Scientist: The target is an Actinomycetes cation-binding protein of the hemerythrin HHE family.

Target sequence: MPVTDVVELILADHRTFERLFRELRDSLGDRAEHQRELSGLLVAHAVAEEREVYPALRRYLDDSVIEHGSEEHLDGHQALLDLLESPEVGSAHWRARLDHLEETIAHHLDEEEQAILHQATRSVPEPVRTDLGRAFVRIRERELTADCGSPDRVREPVRALARD

Starting minibinder: MKIDFDKLDLSDSTFGLNFGEAILLLRSYRSYLKKNGKKFDPNNPQDKKVKKLAADAYRAWVAA

A model of the two together, with the target as the first chain:
């Protein structure tokens, strides 16, 4: 049953990230599938927040708080790209990038929950949070359907420069 | 991408980076810092400006 409050939806995704990181670290067999699922959700979640949620929250929260959140989304995308560029899933090289991505994401989750989400619960009217929840889900699912976390899609901005 | 970080002046933000350029800038900048025995410090004014420039490009890419 879908939850429509955007704060609750974002928190649910945060718990899913924590689970996926744990499963990817502990997985005995299907690391590529878990990595693909994690990558997709990380990208889709961040895109949905940047397109629909953060712009609306600027009416209620300080710009600096939202700007910091965007900087952390950038850090996450870069760490994800670094992980996907590792040639051998499961290698020491891959493990180091996975650890860095997990640290980067954990830092973002903690700060977003302590600041942005806490302030949104206090300052943003429930009907607005419900509208944002619907927009968040619509964009996140659109991105997931477009396979937004595939290595080709995540690498695309950098790959396009190499062709120039 | 060849950038001379010893001469980089981000106070005049006429840079129009797309997201791919921003990724490469950050990679180069972190390598430059590491070569000089430093880590990225969010409280350092120049490090903050580099990050903000890249974050602006990221947001533009997401919005496109």

Colleague: Every structure and change in binding here is computed, not measured.

Scientist: The first design changes binder Ala55 to Phe and Asp56 to Ser. The alanine touches target Glu71, and the aspartate lies near the similarly charged Glu67. How does that look for binding?

Colleague: Poor; predicted binding deteriorates sharply. Phe55 reaches target Glu67, Ser70 and Glu71, while Ser56 makes no lasting contact. Binder Arg30 and Arg59 lose their salt bridges, perhaps because the bulky ring displaces the binder.

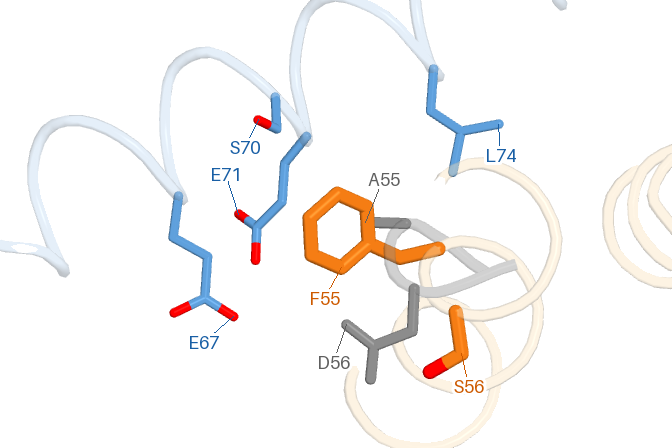
Ala55 to Phe and Asp56 to Ser, old side chains gray and new orange, beside target Glu67, Ser70 and Glu71 in blue. Only one of the repeated predictions is pictured each time, with dashes for its possible hydrogen bonds; some don't hold up in repeat predictions, and the text doesn't count them.

Scientist: Any benefit from Leu24 to Phe, Asp56 to His and Val62 to Trp? On the target, the leucine meets Leu161, the aspartate neighbors Glu67, and the valine nestles against Val47, Glu50 and Arg51.

Colleague: None. They're a large predicted liability. No reliable binding arrangement emerges; tryptophan may be too big for the valine's site.

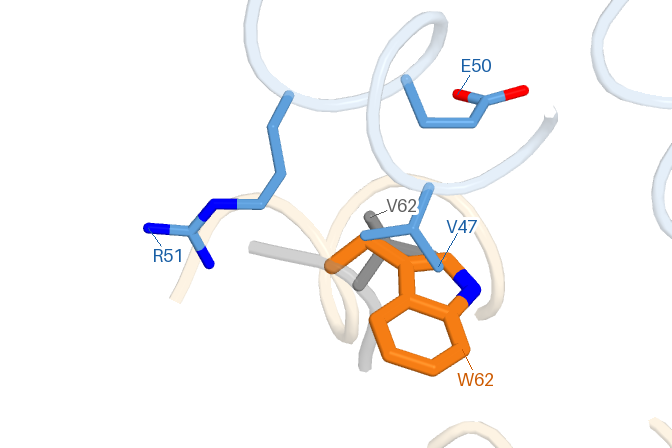
Val62 to Trp beside target Val47, Glu50 and Arg51.

Scientist: Binder Asn18 grazes target Leu161, and binder Leu26 rests on target Leu74 and Gln78. Claim: with Asn18 to Ser and Leu26 to Phe, binding stays about equal. True or false?

Colleague: False; modelled binding is far worse. Ser18 has no stable partner and Phe26 keeps only target Gln78. Binder Tyr58 also leaves Leu74 and Arg30 loses its salt bridge, suggesting a disturbed fit.

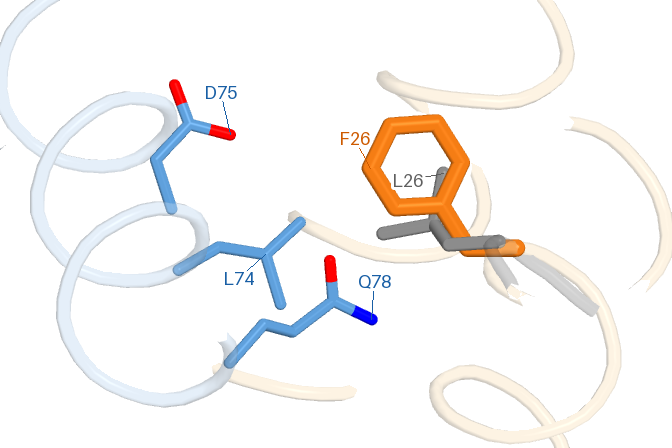
Leu26 to Phe near target Leu74, Asp75 and Gln78.

Scientist: Next door, binder Arg27 forms salt bridges with target Asp82 and Glu85. Would a design with Leu26 to His and Arg27 to Thr outcompete the incumbent, still our starting design?

Colleague: No, it's predicted to lose badly, with no dependable placement. Histidine is more polar than leucine and threonine cannot form salt bridges, so either could be responsible.

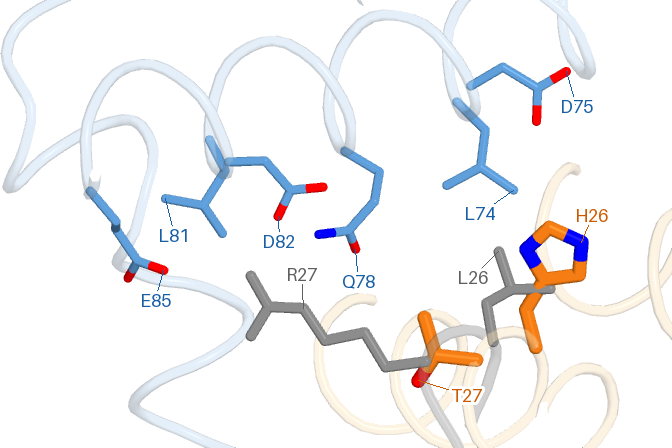
Leu26 to His and Arg27 to Thr near target Leu74, Gln78, Asp82 and Glu85.

Scientist: Should Phe19 to Leu, Glu21 to Ser and Arg59 to His together be avoided? On the target, the phenylalanine touches Leu74, His77 and Pro157, and the glutamate Leu161. The arginine pairs with Glu67 and touches Ser70, close to positive Arg58.

Colleague: Yes, predicted binding drops steeply. The complex is too uncertain to show contacts, but mostly uncharged histidine would probably forfeit the Glu67 pairing.

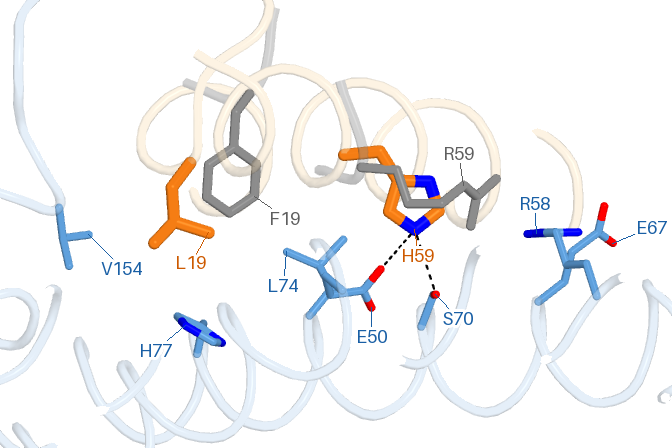
Arg59 to His and Phe19 to Leu with target Glu67, Ser70, Leu74 and His77.

Scientist: Predict how Glu21 to Gln and Lys51 to Gly shift affinity. The glutamate lies against target Leu161; the lysine touches target Glu71 and pairs with Asp75.

Colleague: Downward; expected affinity falls a long way. Gln21 and Gly51 only skim target Leu161 and Glu71, respectively, while binder Ile23 shifts and Leu26 loses its contacts. Glycine removes a salt bridge and may also loosen the second helix.

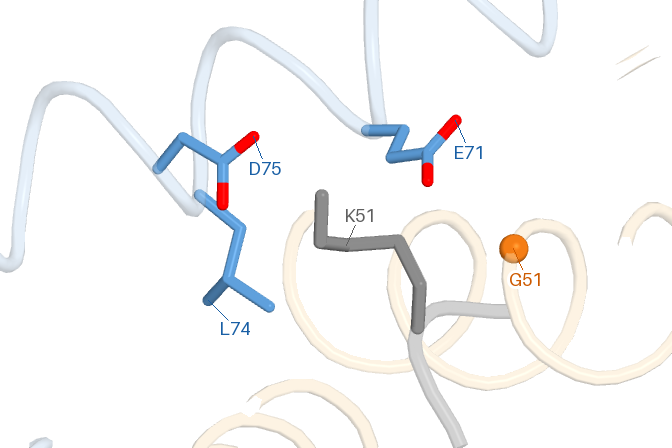
Lys51 to Gly beside target Glu71, Leu74 and Asp75.

Scientist: How do Asn18 to Thr, Phe19 to Leu and Ala22 to Gly look? The asparagine brushes target Leu161, the ring spans Leu74, His77 and Pro157, and the alanine has no regular partner.

Colleague: Unremarkable, with predicted binding about unchanged. Of the three, only Leu19 keeps a contact, target Pro157. Binder Lys51 and Tyr58 pick up target Leu74 and His77, respectively, possibly compensating.

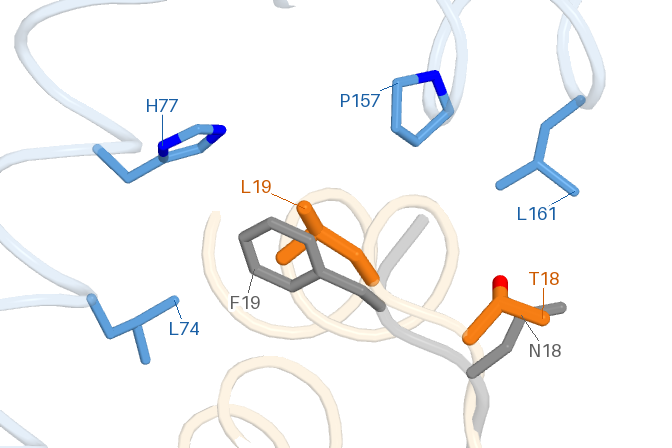
Phe19 to Leu and Asn18 to Thr near target Leu74, His77, Pro157 and Leu161.

Scientist: Any benefit from Arg30 to Gln and Arg59 to Lys? The first arginine pairs with target Asp75 and hydrogen-bonds to Gln78; the second sits among target Arg58, Glu67 and Ser70.

Colleague: Yes, a predicted benefit, and both mutations carry forward in the new incumbent. Gln30 retains only the hydrogen bond, and Lys59 keeps the same neighbors. Binder Ile23 gains target Gln78 and binder Tyr58 gains target His77, so the helices may settle more snugly. Neither mutation can be credited alone.

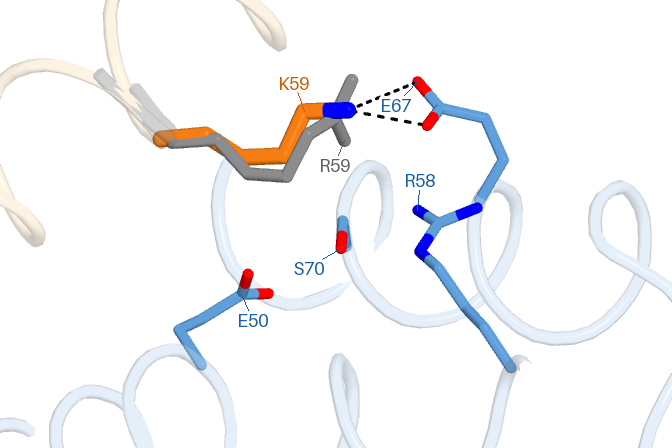
Arg59 to Lys among target Arg58, Glu67 and Ser70.

Scientist: Take Glu21 to Phe, at the contact with target Leu161, and Val62 to Glu, against target Val47, Glu50 and Arg51. This design and the incumbent bind about equally: true or false?

Colleague: False; computed binding is much worse, with no trustworthy docking. The new glutamate might repel target Glu50 and sit poorly against nonpolar Val47, though the phenylalanine could contribute.

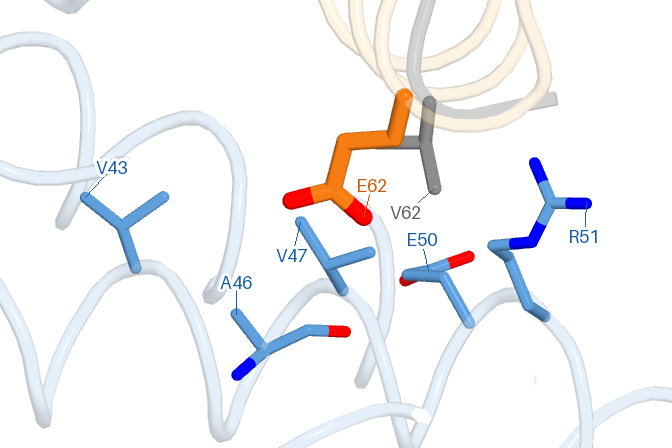
Val62 to Glu, overlaid on the earlier design's pose, near target Val47, Glu50 and Arg51.

Scientist: Would Arg27 to Lys, Ala55 to Lys and Ala64 to Leu beat the incumbent? The arginine bridges target Asp82 and Glu85, the first alanine touches Glu71, and the second grazes Arg51.

Colleague: No, that design is expected to lose heavily. Lys27 holds only Asp82, and Leu64 still just grazes Arg51. Lys55 pairs with target Glu67 and touches Ser70 and Glu71, but binder Ile23 and Tyr58 lose their recent gains. The missing Glu85 bridge or crowding at 55 may outweigh the new pairing.

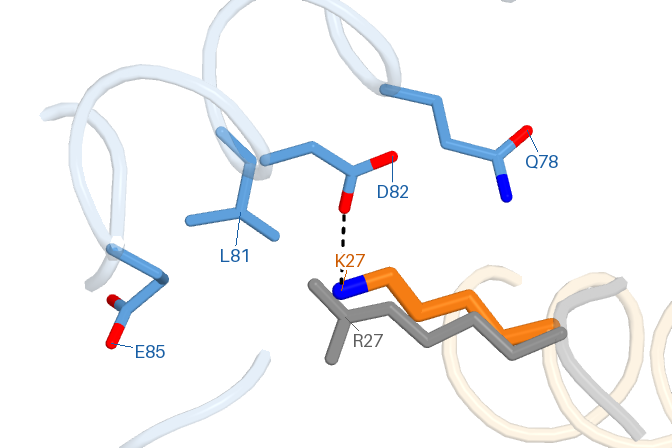
Arg27 to Lys facing target Asp82 and Glu85.

Scientist: Should Leu24 to Ile with Ala54 to Ile be avoided? The leucine leans on target Leu161, and the alanine scarcely reaches Leu74.

Colleague: Yes, modelled binding plunges and the binder's position is unresolved. There may be too little room at 54, but no contacts are available to confirm that.

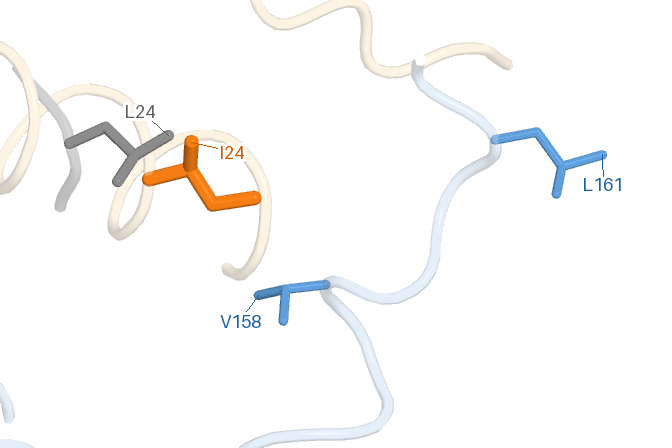
Leu24 to Ile near target Val158 and Leu161.

Scientist: Which way does affinity move with Phe19 to Leu, Asp47 to Ala and Ala55 to Val? The ring touches target Leu74, His77 and Pro157, the aspartate nothing consistently, and the alanine Glu71.

Colleague: Upward; predicted affinity rises, and all three join the incumbent. Val55 touches target Leu74 as well as Glu71, Leu19 keeps only Pro157, and Ala47 stays off the interface. Valine plausibly fills a space too tight for phenylalanine or lysine, though its effect isn't isolated.

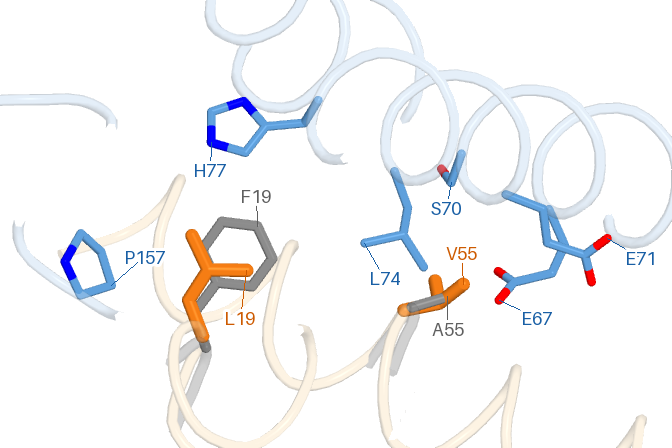
Ala55 to Val and Phe19 to Leu with target Glu71, Leu74, His77 and Pro157.

Scientist: How do Asn18 to Thr, Val62 to Ala and Ala64 to Gln look? The valine contacts target Val47, Glu50 and Arg51; the asparagine skims Leu161, and the alanine Arg51.

Colleague: Unremarkable; computed binding holds level. Thr18 lacks a partner, and Ala62 keeps Val47 and Glu50. Gln64 makes a backbone hydrogen bond with Arg51, perhaps replacing the one lost at 62.

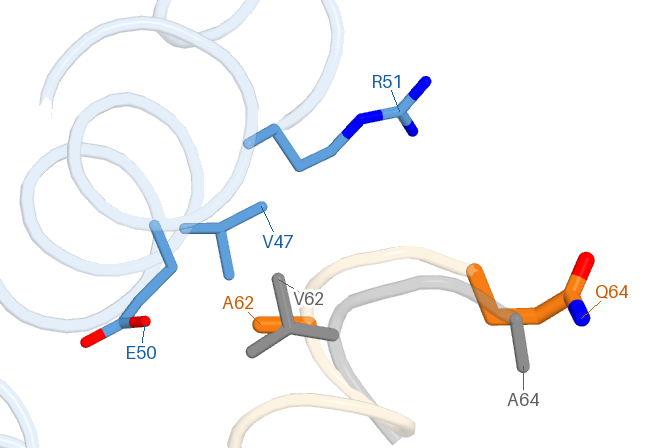
Val62 to Ala and Ala64 to Gln beside target Val47, Glu50 and Arg51.

Scientist: Any benefit from Leu19 to Ala, Leu24 to Phe and Ala63 to Asp? The leucines meet target Pro157 and Leu161, respectively, and the alanine has a backbone hydrogen bond with Arg51.

Colleague: None; they're predicted to be a serious liability. Ala19 and Asp63 hardly reach their partners, and Phe24 disengages. Binder Ile23 and Leu26 also shed contacts, suggesting the first helix sits less well.

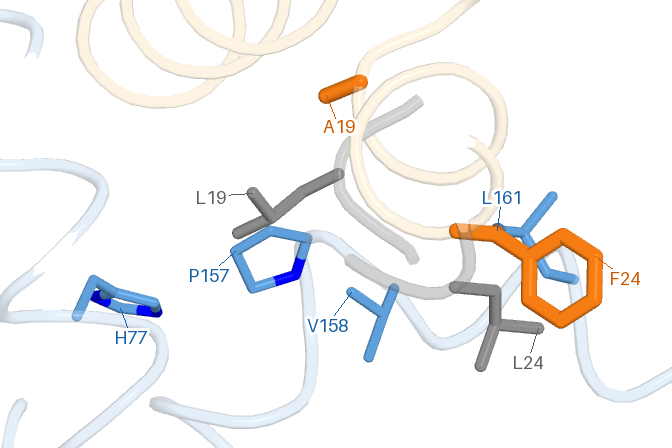
Leu19 to Ala and Leu24 to Phe near target Pro157, Val158 and Leu161.

Scientist: Now just Val62 to Ala and Ala64 to Gln, at the patch of target Val47, Glu50 and Arg51. This design matches the incumbent: true or false?

Colleague: True, they're predicted to bind about equally. Ala62 again keeps Val47 and Glu50. Binder positions 62 and 63 lose their backbone bonds with Arg51, but Gln64 gains one and binder Trp61 reaches Val47, which may offset that.

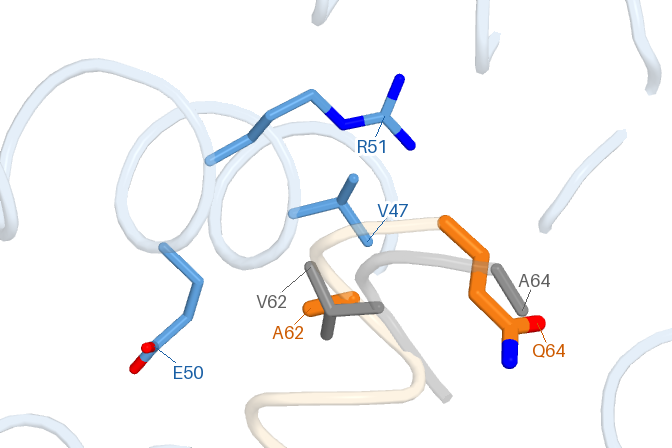
Val62 to Ala and Ala64 to Gln with target Val47, Glu50 and Arg51.

Scientist: Would Leu24 to Ala with Lys35 to Arg outcompete the incumbent? The leucine touches target Leu161; the lysine has no lasting contact.

Colleague: Plausibly not; the predictions are evenly matched. Neither new residue engages. Several first-helix contacts vanish, but the binder's loop may compensate: Gly16 hydrogen-bonds with target Arg159, and Asn18 meets target Glu156 and Pro157.

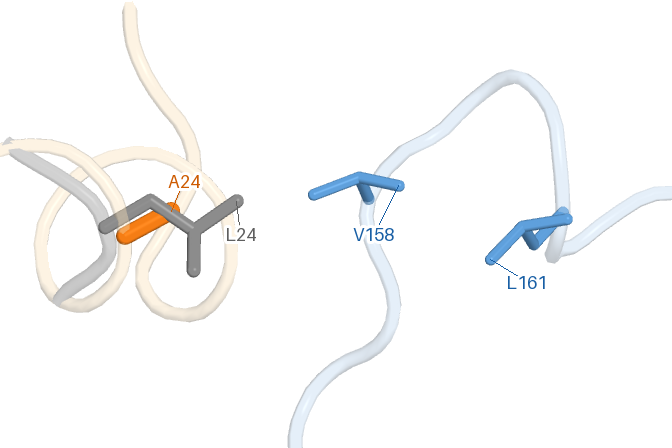
Leu24 to Ala near target Val158 and Leu161.

Scientist: Predict the direction for Ser13 to Val, Leu24 to Ala and Ala64 to Gln. The serine has no consistent partner, the leucine meets target Leu161, and the alanine brushes Arg51.

Colleague: Neither direction; expected affinity is about the same. Val13 and Ala24 stay unengaged, while Gln64 hydrogen-bonds to target Glu156. Binder Asn18 gains target Glu156, Pro157 and Arg159, possibly balancing losses along the first helix.

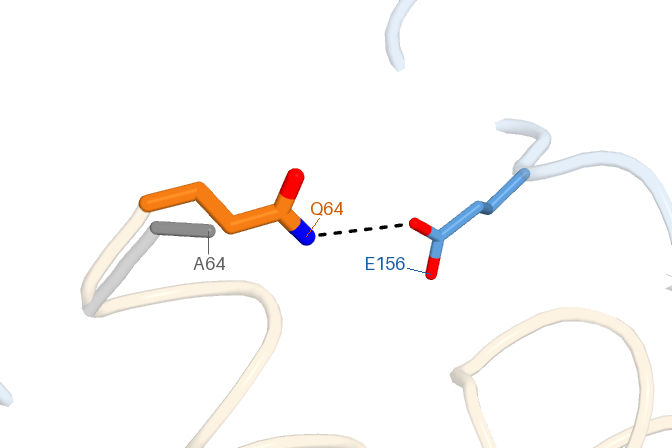
Ala64 to Gln beside target Glu156.

Scientist: Which design is best overall?

Colleague: The one carrying Phe19 to Leu, Arg30 to Gln, Asp47 to Ala, Ala55 to Val and Arg59 to Lys. It's predicted to bind far better than the start, with a confidently modelled interface.

Its sequence: MKIDFDKLDLSDSTFGLNLGEAILLLRSYQSYLKKNGKKFDPNNPQAKKVKKLAVDAYKAWVAA

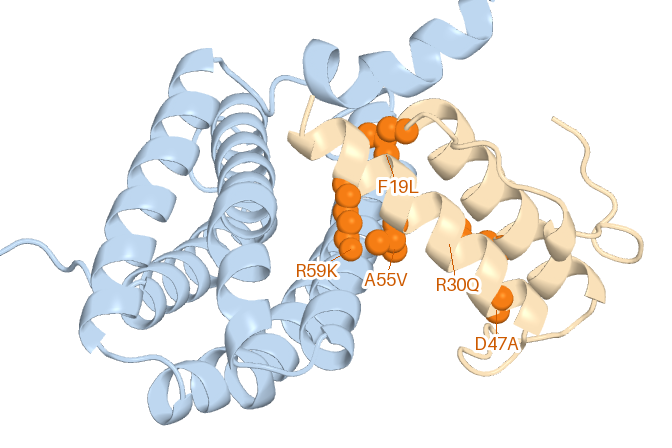
The final complex, target pale blue and binder pale orange, with side chains changed from the start as orange spheres.

Scientist: So what does this target want from a binder?

Colleague: The predictions favor a largely nonpolar center, with binder Ile23, Leu26, Val55 and aromatic Tyr58 and Trp61 covering target Leu74, His77 and Leu81. Around it, they favor positive Arg27, Lys51 and Lys59 facing the target's acidic Asp82, Glu85, Asp75 and Glu67, plus neutral Gln30 hydrogen-bonding to target Gln78. Leucine suffices at binder position 19, and alanine is tolerated at 24 and 62.

They disfavor designs with large side chains at 55, aromatic rings at 24 or 26, tryptophan or glutamate at 62, or replacements for Arg27 or Lys51. Those mutations all come in combination with others, so each warning is an inference.